# Reshaping a nanobody against a bacterial DUF192 protein

A single tryptophan stands out in the site studied here, a patch of loops and helices otherwise rich in phenylalanine. The target is a bacterial DUF192 domain-containing protein, and the binder is a nanobody. Nothing here is measured: every structure and every effect on binding is a computed prediction.

Target sequence: MIQQPLKSVKIYLESNPAFRITAGLCQTFSTRLLGFVFKNTLDADYGLFFPGTTSSIVNSAIHMFFVNFNLAVFWLDENYSVVDKVLAQRWHPFYAPSKPARHILELHESRLADISIGDRLIISNEK

Starting nanobody: QVQLQESGGGLVQAGGSLRLSCAASGNSYDLYFMGWYRQAPGKEREFVAAITYGGITKYADSVKGRFTISRDNAKNTVYLQMNSLKPEDTAVYYCASGAPGYWGQGTQVTVSS

Co-folded model of the target and the binder:
């Protein structure tokens, strides 16, 4: 099994500048398919960011196959505002947003309460 | 687009066996992950077993050692061999793929005591 390190982005919350997350950038087909598949742990200050090119309900749905922990999942519009969120449970197969979304952010389950629907995220390429 | 059709359910006595099949159609990436879920009356749908295209498997604790998931990639078909069946295995069994939002119609398994 061959894996490449992901490029990272920094994610900040406009409404709470103390909120800071490092997220792996899932831009290729294989990284988008895998996400957290086969990972055993997830740090509370790490996540995965799935940038998209179109806003959609269907194309923004996620799967939880072979994901060993719950995830706080946030769906974002083209301006990085949260349009929906869910606690995705590891034994359920699928989740989709209730509204069209462009981007997806997957975080440690403890982060679900840190970000509210309507919040705006700031994505930075700082290393 | 994904289509899933389960078969092989039925009525069986406790201790018996059944083999479920899920015939799938769709592109290979949508069918990369396949799995079985079940729903008993009045309960939420629960995970049973999953398999990758390459044959890596995972099982719910309640079925480990009794159920075996397998797949035939040439036929796009996933199987669930269910042995040592118990009344608590009674449920509608659903096939699912990694393409979110697509379930099969389900197949009823009833285990009598």
């Amino acid at each position: 099994m061959i894996q490449q390190p992901l490029k990272s982005v920094k994610i900040y919350l406009e409404s709470n500048p103390a909120f800071r997350i490092t997220a792996g950038l899932c831009q290729t087909f294989s990284t988008r398919l895998l996400g957290f598949v086969f990972k055993n742990t997830l740090d509370a200050d790490y996540g995965l960011f799935f940038p998209g090119t179109t806003s959609s309900i269907v194309n923004s749905a996620i799967h939880m196959f072979f994901v060993n922990f719950n995830l706080a999942v946030f769906w974002l519009d083209e301006n990085y505002s949260v349009v929906d969120k869910v606690l995705a449970q590891r034994w359920h197969p699928f989740y989709a947003p209730s509204k069209p979304a462009r981007h997806i952010l997957e975080l440690h389950e403890s982060r679900l309460a840190d970000i509210s629907i309507g919040d705006r995220l700031i994505i930075s390429n700082e290393k | 687009q994904v289509q899933l059709q389960e078969s092989g359910g039925g009525l069986v006595q406790a201790g018996g066996s059944l083999r479920l099949s899920c015939a799938a159609s769709g592109n290979s990436y949508d069918l990369y992950f396949m799995g079985w879920y079940r729903q008993a009356p009045g309960k939420e749908r629960e995970f049973v077993a999953a398999i990758t295209y390459g044959g890596i498997t995972k099982y719910a604790d309640s079925v480990k050692g009794r159920f075996t998931i397998s797949r035939d990639n040439a036929k796009n078909t996933v199987y669930l061999q269910m042995n040592s069946l118990k009344p608590e295995d009674t449920a509608v069994y659903y096939c699912a793929s990694g393409a979110p939002g697509y379930w099969g119609q389900g197949t009823q398994v009833t285990v009598s005591s």

Numbering runs sequentially along each chain, without an antibody scheme, and residues belong to the binder unless marked as the target's. At the start, Phe33 in CDR1 lies against target Leu33, Val37, His63, Phe65 and Phe66, while framework Phe47 meets target Trp91. Each mutant is built from the running best and compared with it.

## 1. Positions 33, 34 and 35

Under phenylalanine 33 to tyrosine, methionine 34 to phenylalanine and glycine 35 to leucine, predicted affinity moves sharply downward. Phe33 starts in a largely nonpolar cluster, and the other two CDR1 residues only graze target Phe65. The mutant has no reliable pose. A buried hydroxyl or added bulk could be responsible, and the starting design remains the running best.

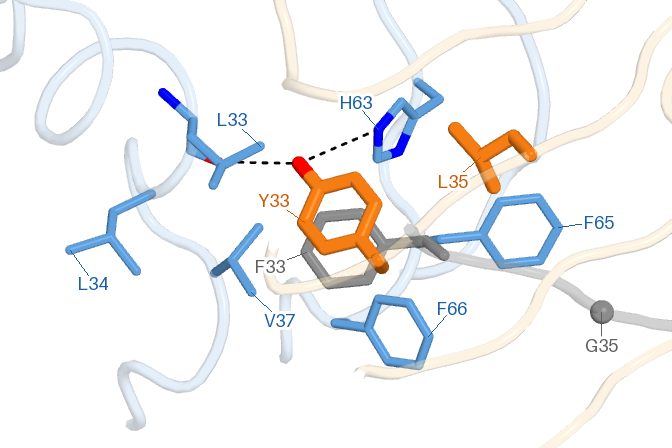
Phenylalanine 33 to tyrosine and glycine 35 to leucine near target His63, Phe65 and Phe66, with old side chains gray, new ones orange and target residues blue. These views use one predicted model apiece and draw its polar contacts as dashes; the text counts only contacts that most of the models share.

## 2. Positions 56 and 100

Once isoleucine 56 to proline and proline 100 to leucine are in the sequence, expected affinity is far lower. Ile56 in CDR2 ordinarily rests on target Phe38, and Pro100 in CDR3 on target Ala61, Ile62, His63 and Phe94. The new placement is uncertain. Proline restricts the backbone, so adding one and removing another may reshape both loops. Neither change is kept.

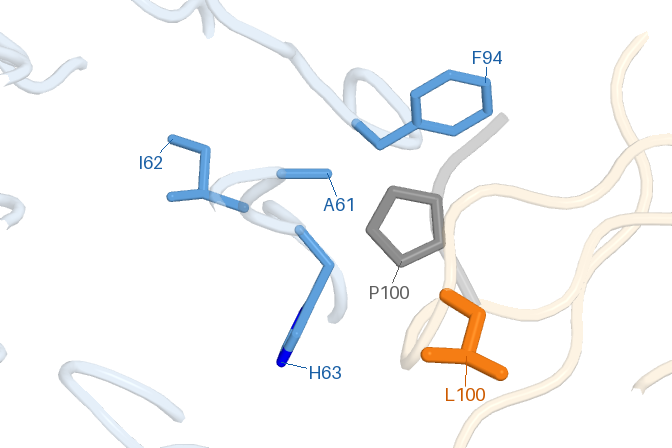
Proline 100 to leucine beside target Ala61, Ile62, His63 and Phe94.

## 3. Positions 96 and 102

According to the prediction, alanine 96 to valine with tyrosine 102 to leucine makes the binder much worse at holding the target. Of these CDR3 residues, Ala96 lies against target Phe94 and Tyr102 just brushes it. Branched valine may need more room than alanine leaves, but no dependable structure shows this. Both changes are dropped.

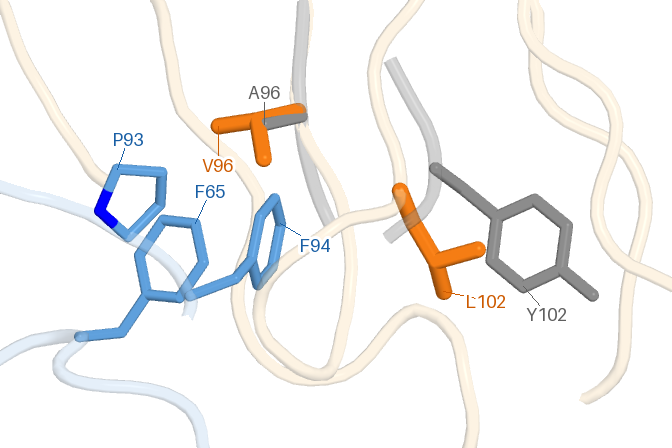
Alanine 96 to valine and tyrosine 102 to leucine, overlaid on the earlier pose near target Pro93 and Phe94.

## 4. Positions 98 and 101

Should the binder carry glycine 98 to leucine and glycine 101 to leucine, its predicted affinity falls steeply. Both glycines skim target Phe94, and Gly98 also target His63 and Phe65. Leucines might seem to fill these gaps, yet the mutant finds no settled position, perhaps because CDR3 cannot accommodate them. The glycines stay.

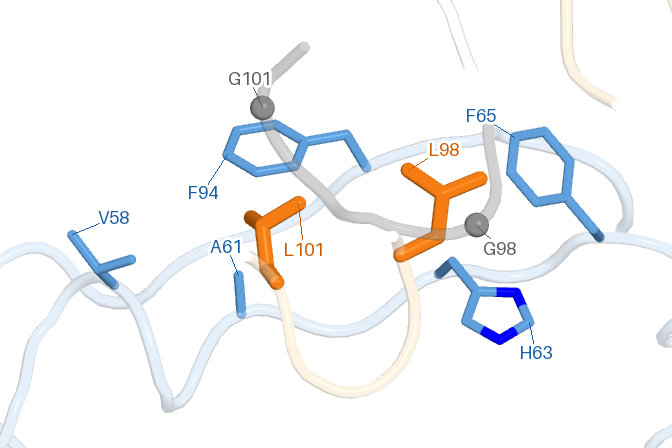
Glycine 98 to leucine and glycine 101 to leucine near target His63, Phe65 and Phe94.

## 5. Positions 28, 32 and 56

When introduced together, serine 28 to glutamate, tyrosine 32 to tryptophan and isoleucine 56 to asparagine impair modelled binding. Beforehand, Ser28 in CDR1 makes no lasting contact, Tyr32 meets target Leu33, and Ile56 meets target Phe38. The new contacts cannot be read with confidence, so the loss goes unexplained. The running best stands.

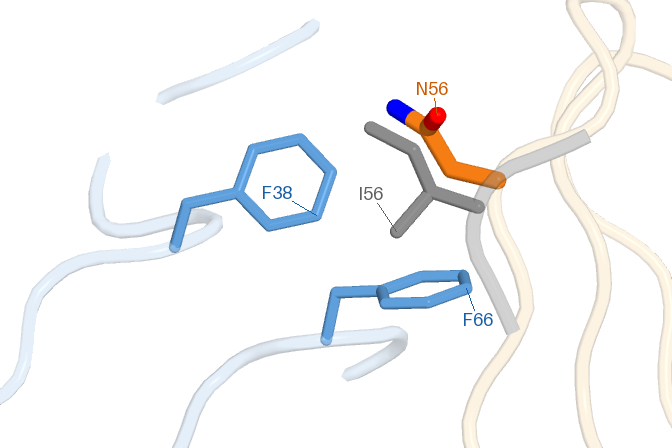
Isoleucine 56 to asparagine beside target Phe38 and Phe66.

## 6. Positions 33, 51 and 101

With phenylalanine 33 to isoleucine, isoleucine 51 to alanine and glycine 101 to arginine in place, the binder plausibly binds far worse, by prediction. Ile51 in CDR2 and Gly101 originally make only glancing contact, with target Phe66 and Phe94 respectively. Isoleucine lacks the broad ring of Phe33, and arginine brings charge near a nonpolar surface. Either might explain the missing stable pose, and the mutant is discarded.

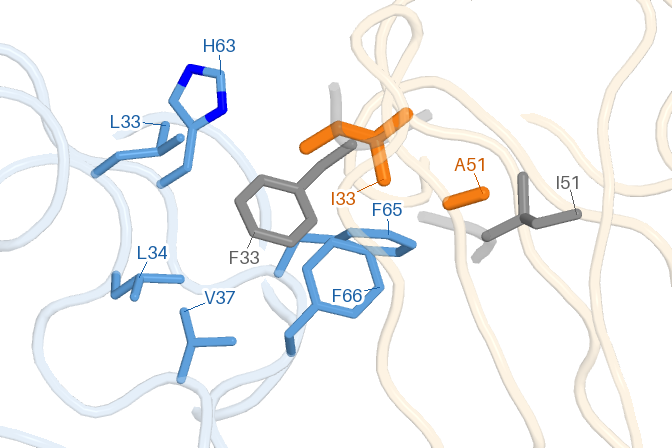
Phenylalanine 33 to isoleucine and isoleucine 51 to alanine near target Leu33, Val37, Phe65 and Phe66.

## 7. Positions 33, 51 and 100

Under phenylalanine 33 to tryptophan, isoleucine 51 to phenylalanine and proline 100 to glutamate, computed affinity drops a long way. No trustworthy arrangement replaces the contacts of Phe33 and Pro100, and nothing is kept. Tyrosine, isoleucine and tryptophan at 33 all accompany large losses, suggesting a close fit for phenylalanine, although none is tested alone.

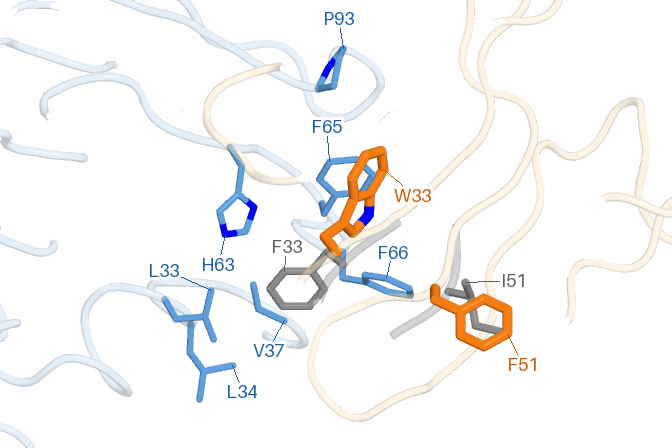
Phenylalanine 33 to tryptophan and isoleucine 51 to phenylalanine, overlaid on the earlier pose near target His63, Phe65 and Phe66.

## 8. Positions 32, 58 and 98

Once tyrosine 32 to tryptophan, lysine 58 to asparagine and glycine 98 to proline are in the sequence, predicted affinity is higher. Trp32 keeps the contact with target Leu33. Asn58 in CDR2 stays on target Phe66 but loses lysine's hydrogen bond to target Asn68. Pro98 sits against target His63 and Phe65, which glycine only skimmed; its compact ring may fill space while steadying the loop.

Elsewhere, framework Tyr37 gains a hydrogen bond to the backbone of target Trp91, Ala96 shifts from target Phe94 to Pro93, and Pro100 leaves target Ile62 and His63. The three changes share the credit, and this mutant becomes the running best.

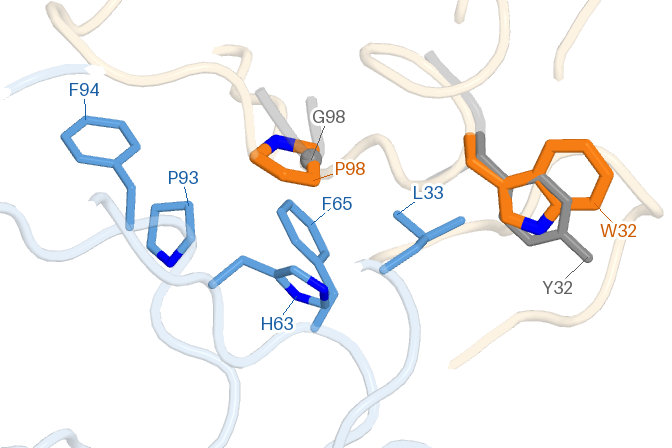
Glycine 98 to proline and tyrosine 32 to tryptophan with target Leu33, His63 and Phe65.

## 9. Positions 35 and 98

According to the prediction, glycine 35 to phenylalanine with proline 98 to leucine greatly weakens the binder's hold. Gly35 and Pro98 both border target Phe65, and the mutant cannot be placed reliably. As in mutants 1 and 4, crowding around this ring is a reasonable guess. The running best keeps both residues.

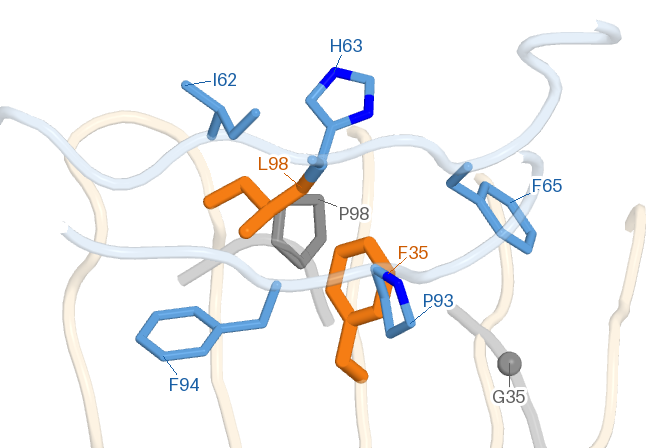
Proline 98 to leucine and glycine 35 to phenylalanine near target His63, Phe65 and Pro93.

## 10. Positions 31, 32 and 56

Should the binder carry leucine 31 to tyrosine, tryptophan 32 to leucine and isoleucine 56 to asparagine, its expected affinity falls. Position 31 makes no lasting contact either way. Leu32 still meets target Leu33, though with a smaller side chain, and Asn56 only grazes target Phe38 and Phe66 where isoleucine rested on Phe38. Thinner packing may explain the loss, and the changes are dropped.

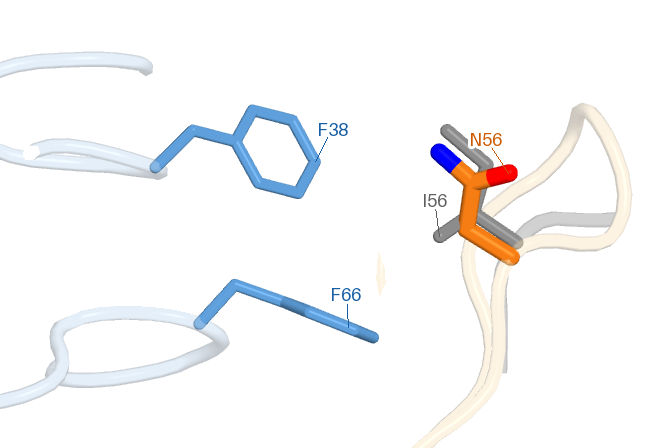
Isoleucine 56 to asparagine near target Phe38 and Phe66.

## 11. Positions 56 and 100

When introduced into this binder, isoleucine 56 to tyrosine and proline 100 to glutamate severely impair predicted binding. In the running best, Ile56 touches target Phe38 and Pro100 touches target Val58 and Ala61; the mutant's pose is unresolved. Every replacement of Pro100 accompanies a large loss, so its rigid, nonpolar ring may matter. Neither change is retained.

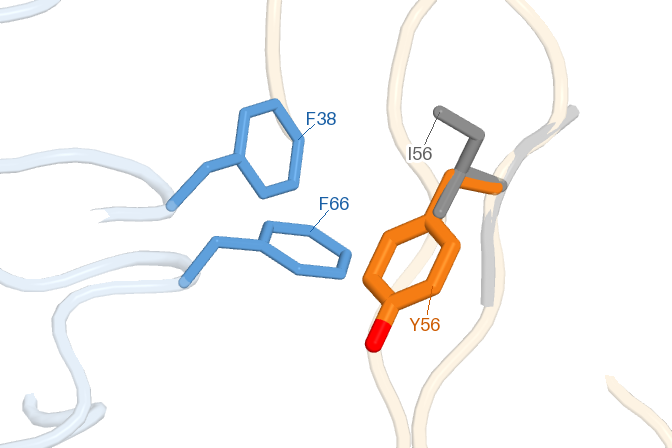
Isoleucine 56 to tyrosine, overlaid on the earlier pose beside target Phe38 and Phe66.

## 12. Positions 28, 52 and 56

With serine 28 to glutamate, threonine 52 to serine and isoleucine 56 to asparagine in place, the model suggests that the binder binds better. Glu28 now reaches target Phe29, presumably through its carbon chain. Ser52 in CDR2 eases away from target Phe66, while Asn56 lies against both target Phe38 and Phe66. Tyr37 loses contact with target Phe65.

This is the new running best. It contains every change from mutant 5, which loses ground, so context matters. The smaller Ser52 might let Asn56 settle, but that idea is not tested separately.

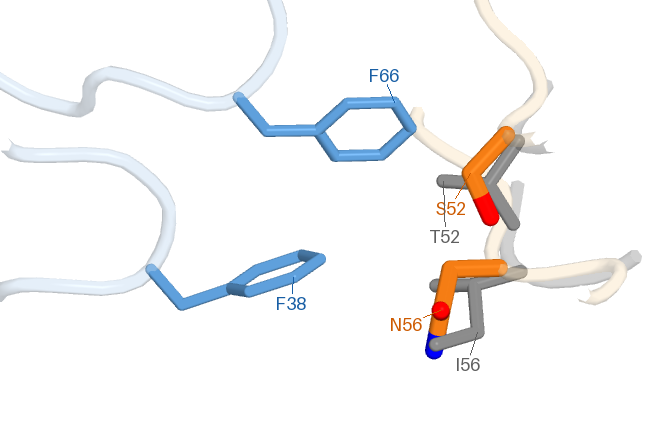
Isoleucine 56 to asparagine and threonine 52 to serine beside target Phe38 and Phe66.

## 13. Positions 50, 52 and 102

Under alanine 50 to serine, serine 52 to aspartate and tyrosine 102 to tryptophan, modelled affinity moves far downward. Ala50 in CDR2 normally sits on target Phe65 and Phe66, while Ser52 brushes target Phe66 and Tyr102 target Phe94. No convincing pose emerges. A hydroxyl and a charge may be costly to bury against these rings, and the mutant is set aside.

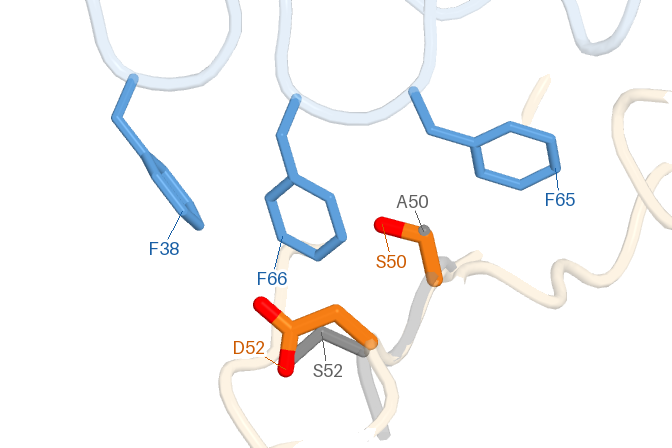
Alanine 50 to serine and serine 52 to aspartate, overlaid on the earlier pose near target Phe38, Phe65 and Phe66.

## 14. Positions 53 and 54

Once tyrosine 53 to leucine and glycine 54 to glutamate are in the sequence, computed affinity is higher. Neither CDR2 position touches the target consistently, before or after, so contacts do not explain the gain. An indirect effect on loop shape is possible. Both changes enter the running best.

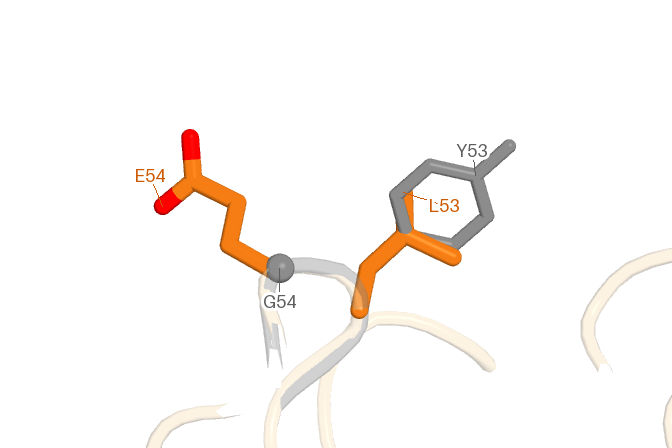
Glycine 54 to glutamate and tyrosine 53 to leucine, with no target residue close enough to draw.

## 15. Positions 29, 52 and 98

According to the prediction, tyrosine 29 to threonine, serine 52 to tyrosine and proline 98 to tryptophan make the binder far worse at holding the target. Tyr29 in CDR1 has been covering target Phe29 and Leu33, which threonine may be too short to do. Large rings at 52 and 98 could crowd target Phe66 and Phe65. The pose is too uncertain to decide, and none is kept.

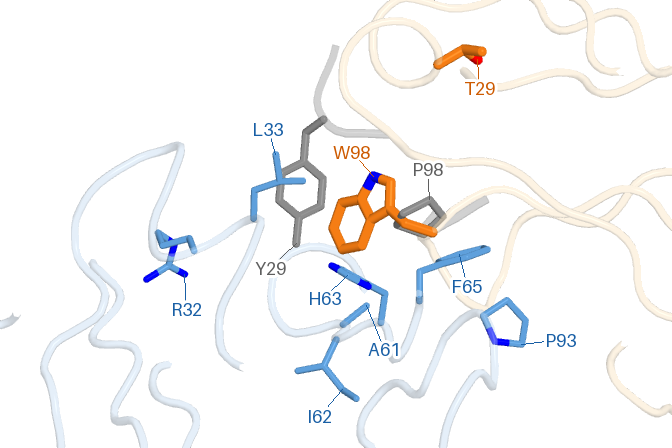
Proline 98 to tryptophan and tyrosine 29 to threonine, overlaid on the earlier pose near target Leu33, His63 and Phe65.

## 16. Positions 28, 29 and 58

Should the binder carry glutamate 28 to threonine, tyrosine 29 to phenylalanine and asparagine 58 to lysine, its predicted affinity falls sharply. Lys58 meets target Phe66 and Trp91 just as asparagine does. Positions 28 and 29, however, lose their hold on the target helix around Phe29, and Pro100 leaves target Phe94. Trp32 picks up target Phe29, apparently without making up the difference. The running best is unchanged.

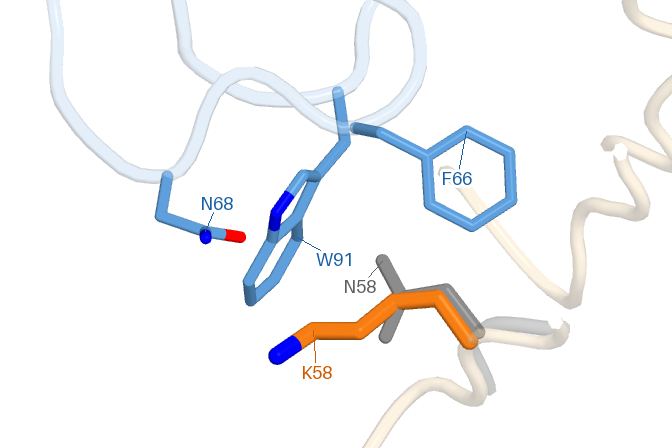
Asparagine 58 to lysine near target Phe66, Asn68 and Trp91.

## The resulting design

The overall best is mutant 14, which accumulates the changes of mutants 8, 12 and 14. Its interface is modelled with confidence, and it is predicted to bind far better than the starting nanobody.

Final sequence: QVQLQESGGGLVQAGGSLRLSCAASGNEYDLWFMGWYRQAPGKEREFVAAISLEGNTNYADSVKGRFTISRDNAKNTVYLQMNSLKPEDTAVYYCASPAPGYWGQGTQVTVSS

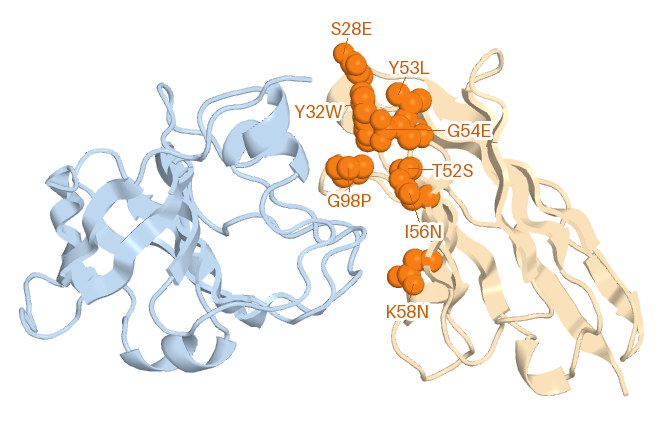
The whole final complex, with the target pale blue, the binder pale orange and side chains that differ from the start as orange spheres.

## What this target wants

The predictions favor close, mostly nonpolar packing around target His63, Phe65 and Phe66, supplied by phenylalanine at binder position 33, a small alanine at 50 and a compact proline at 98. Short polar asparagines at 56 and 58 flank this center, together reaching target Phe38, Phe66 and Trp91.

On one side, the favored design lays a long glutamate at 28 and aromatic Tyr29 and Trp32 against target Phe29 and Leu33. On the other, Phe47 and the hydrogen bond from Tyr37 engage target Trp91, while Ala96, Pro100 and framework Trp103 cover target Pro93 and Phe94.

The predictions disfavor replacing Phe33, Tyr29 or Pro100, enlarging Gly35 or Gly101, putting leucine or tryptophan at 98, and placing charge or a large ring at 52. Because every mutant combines changes, these preferences are inferred from groups, and each may depend on its neighbors.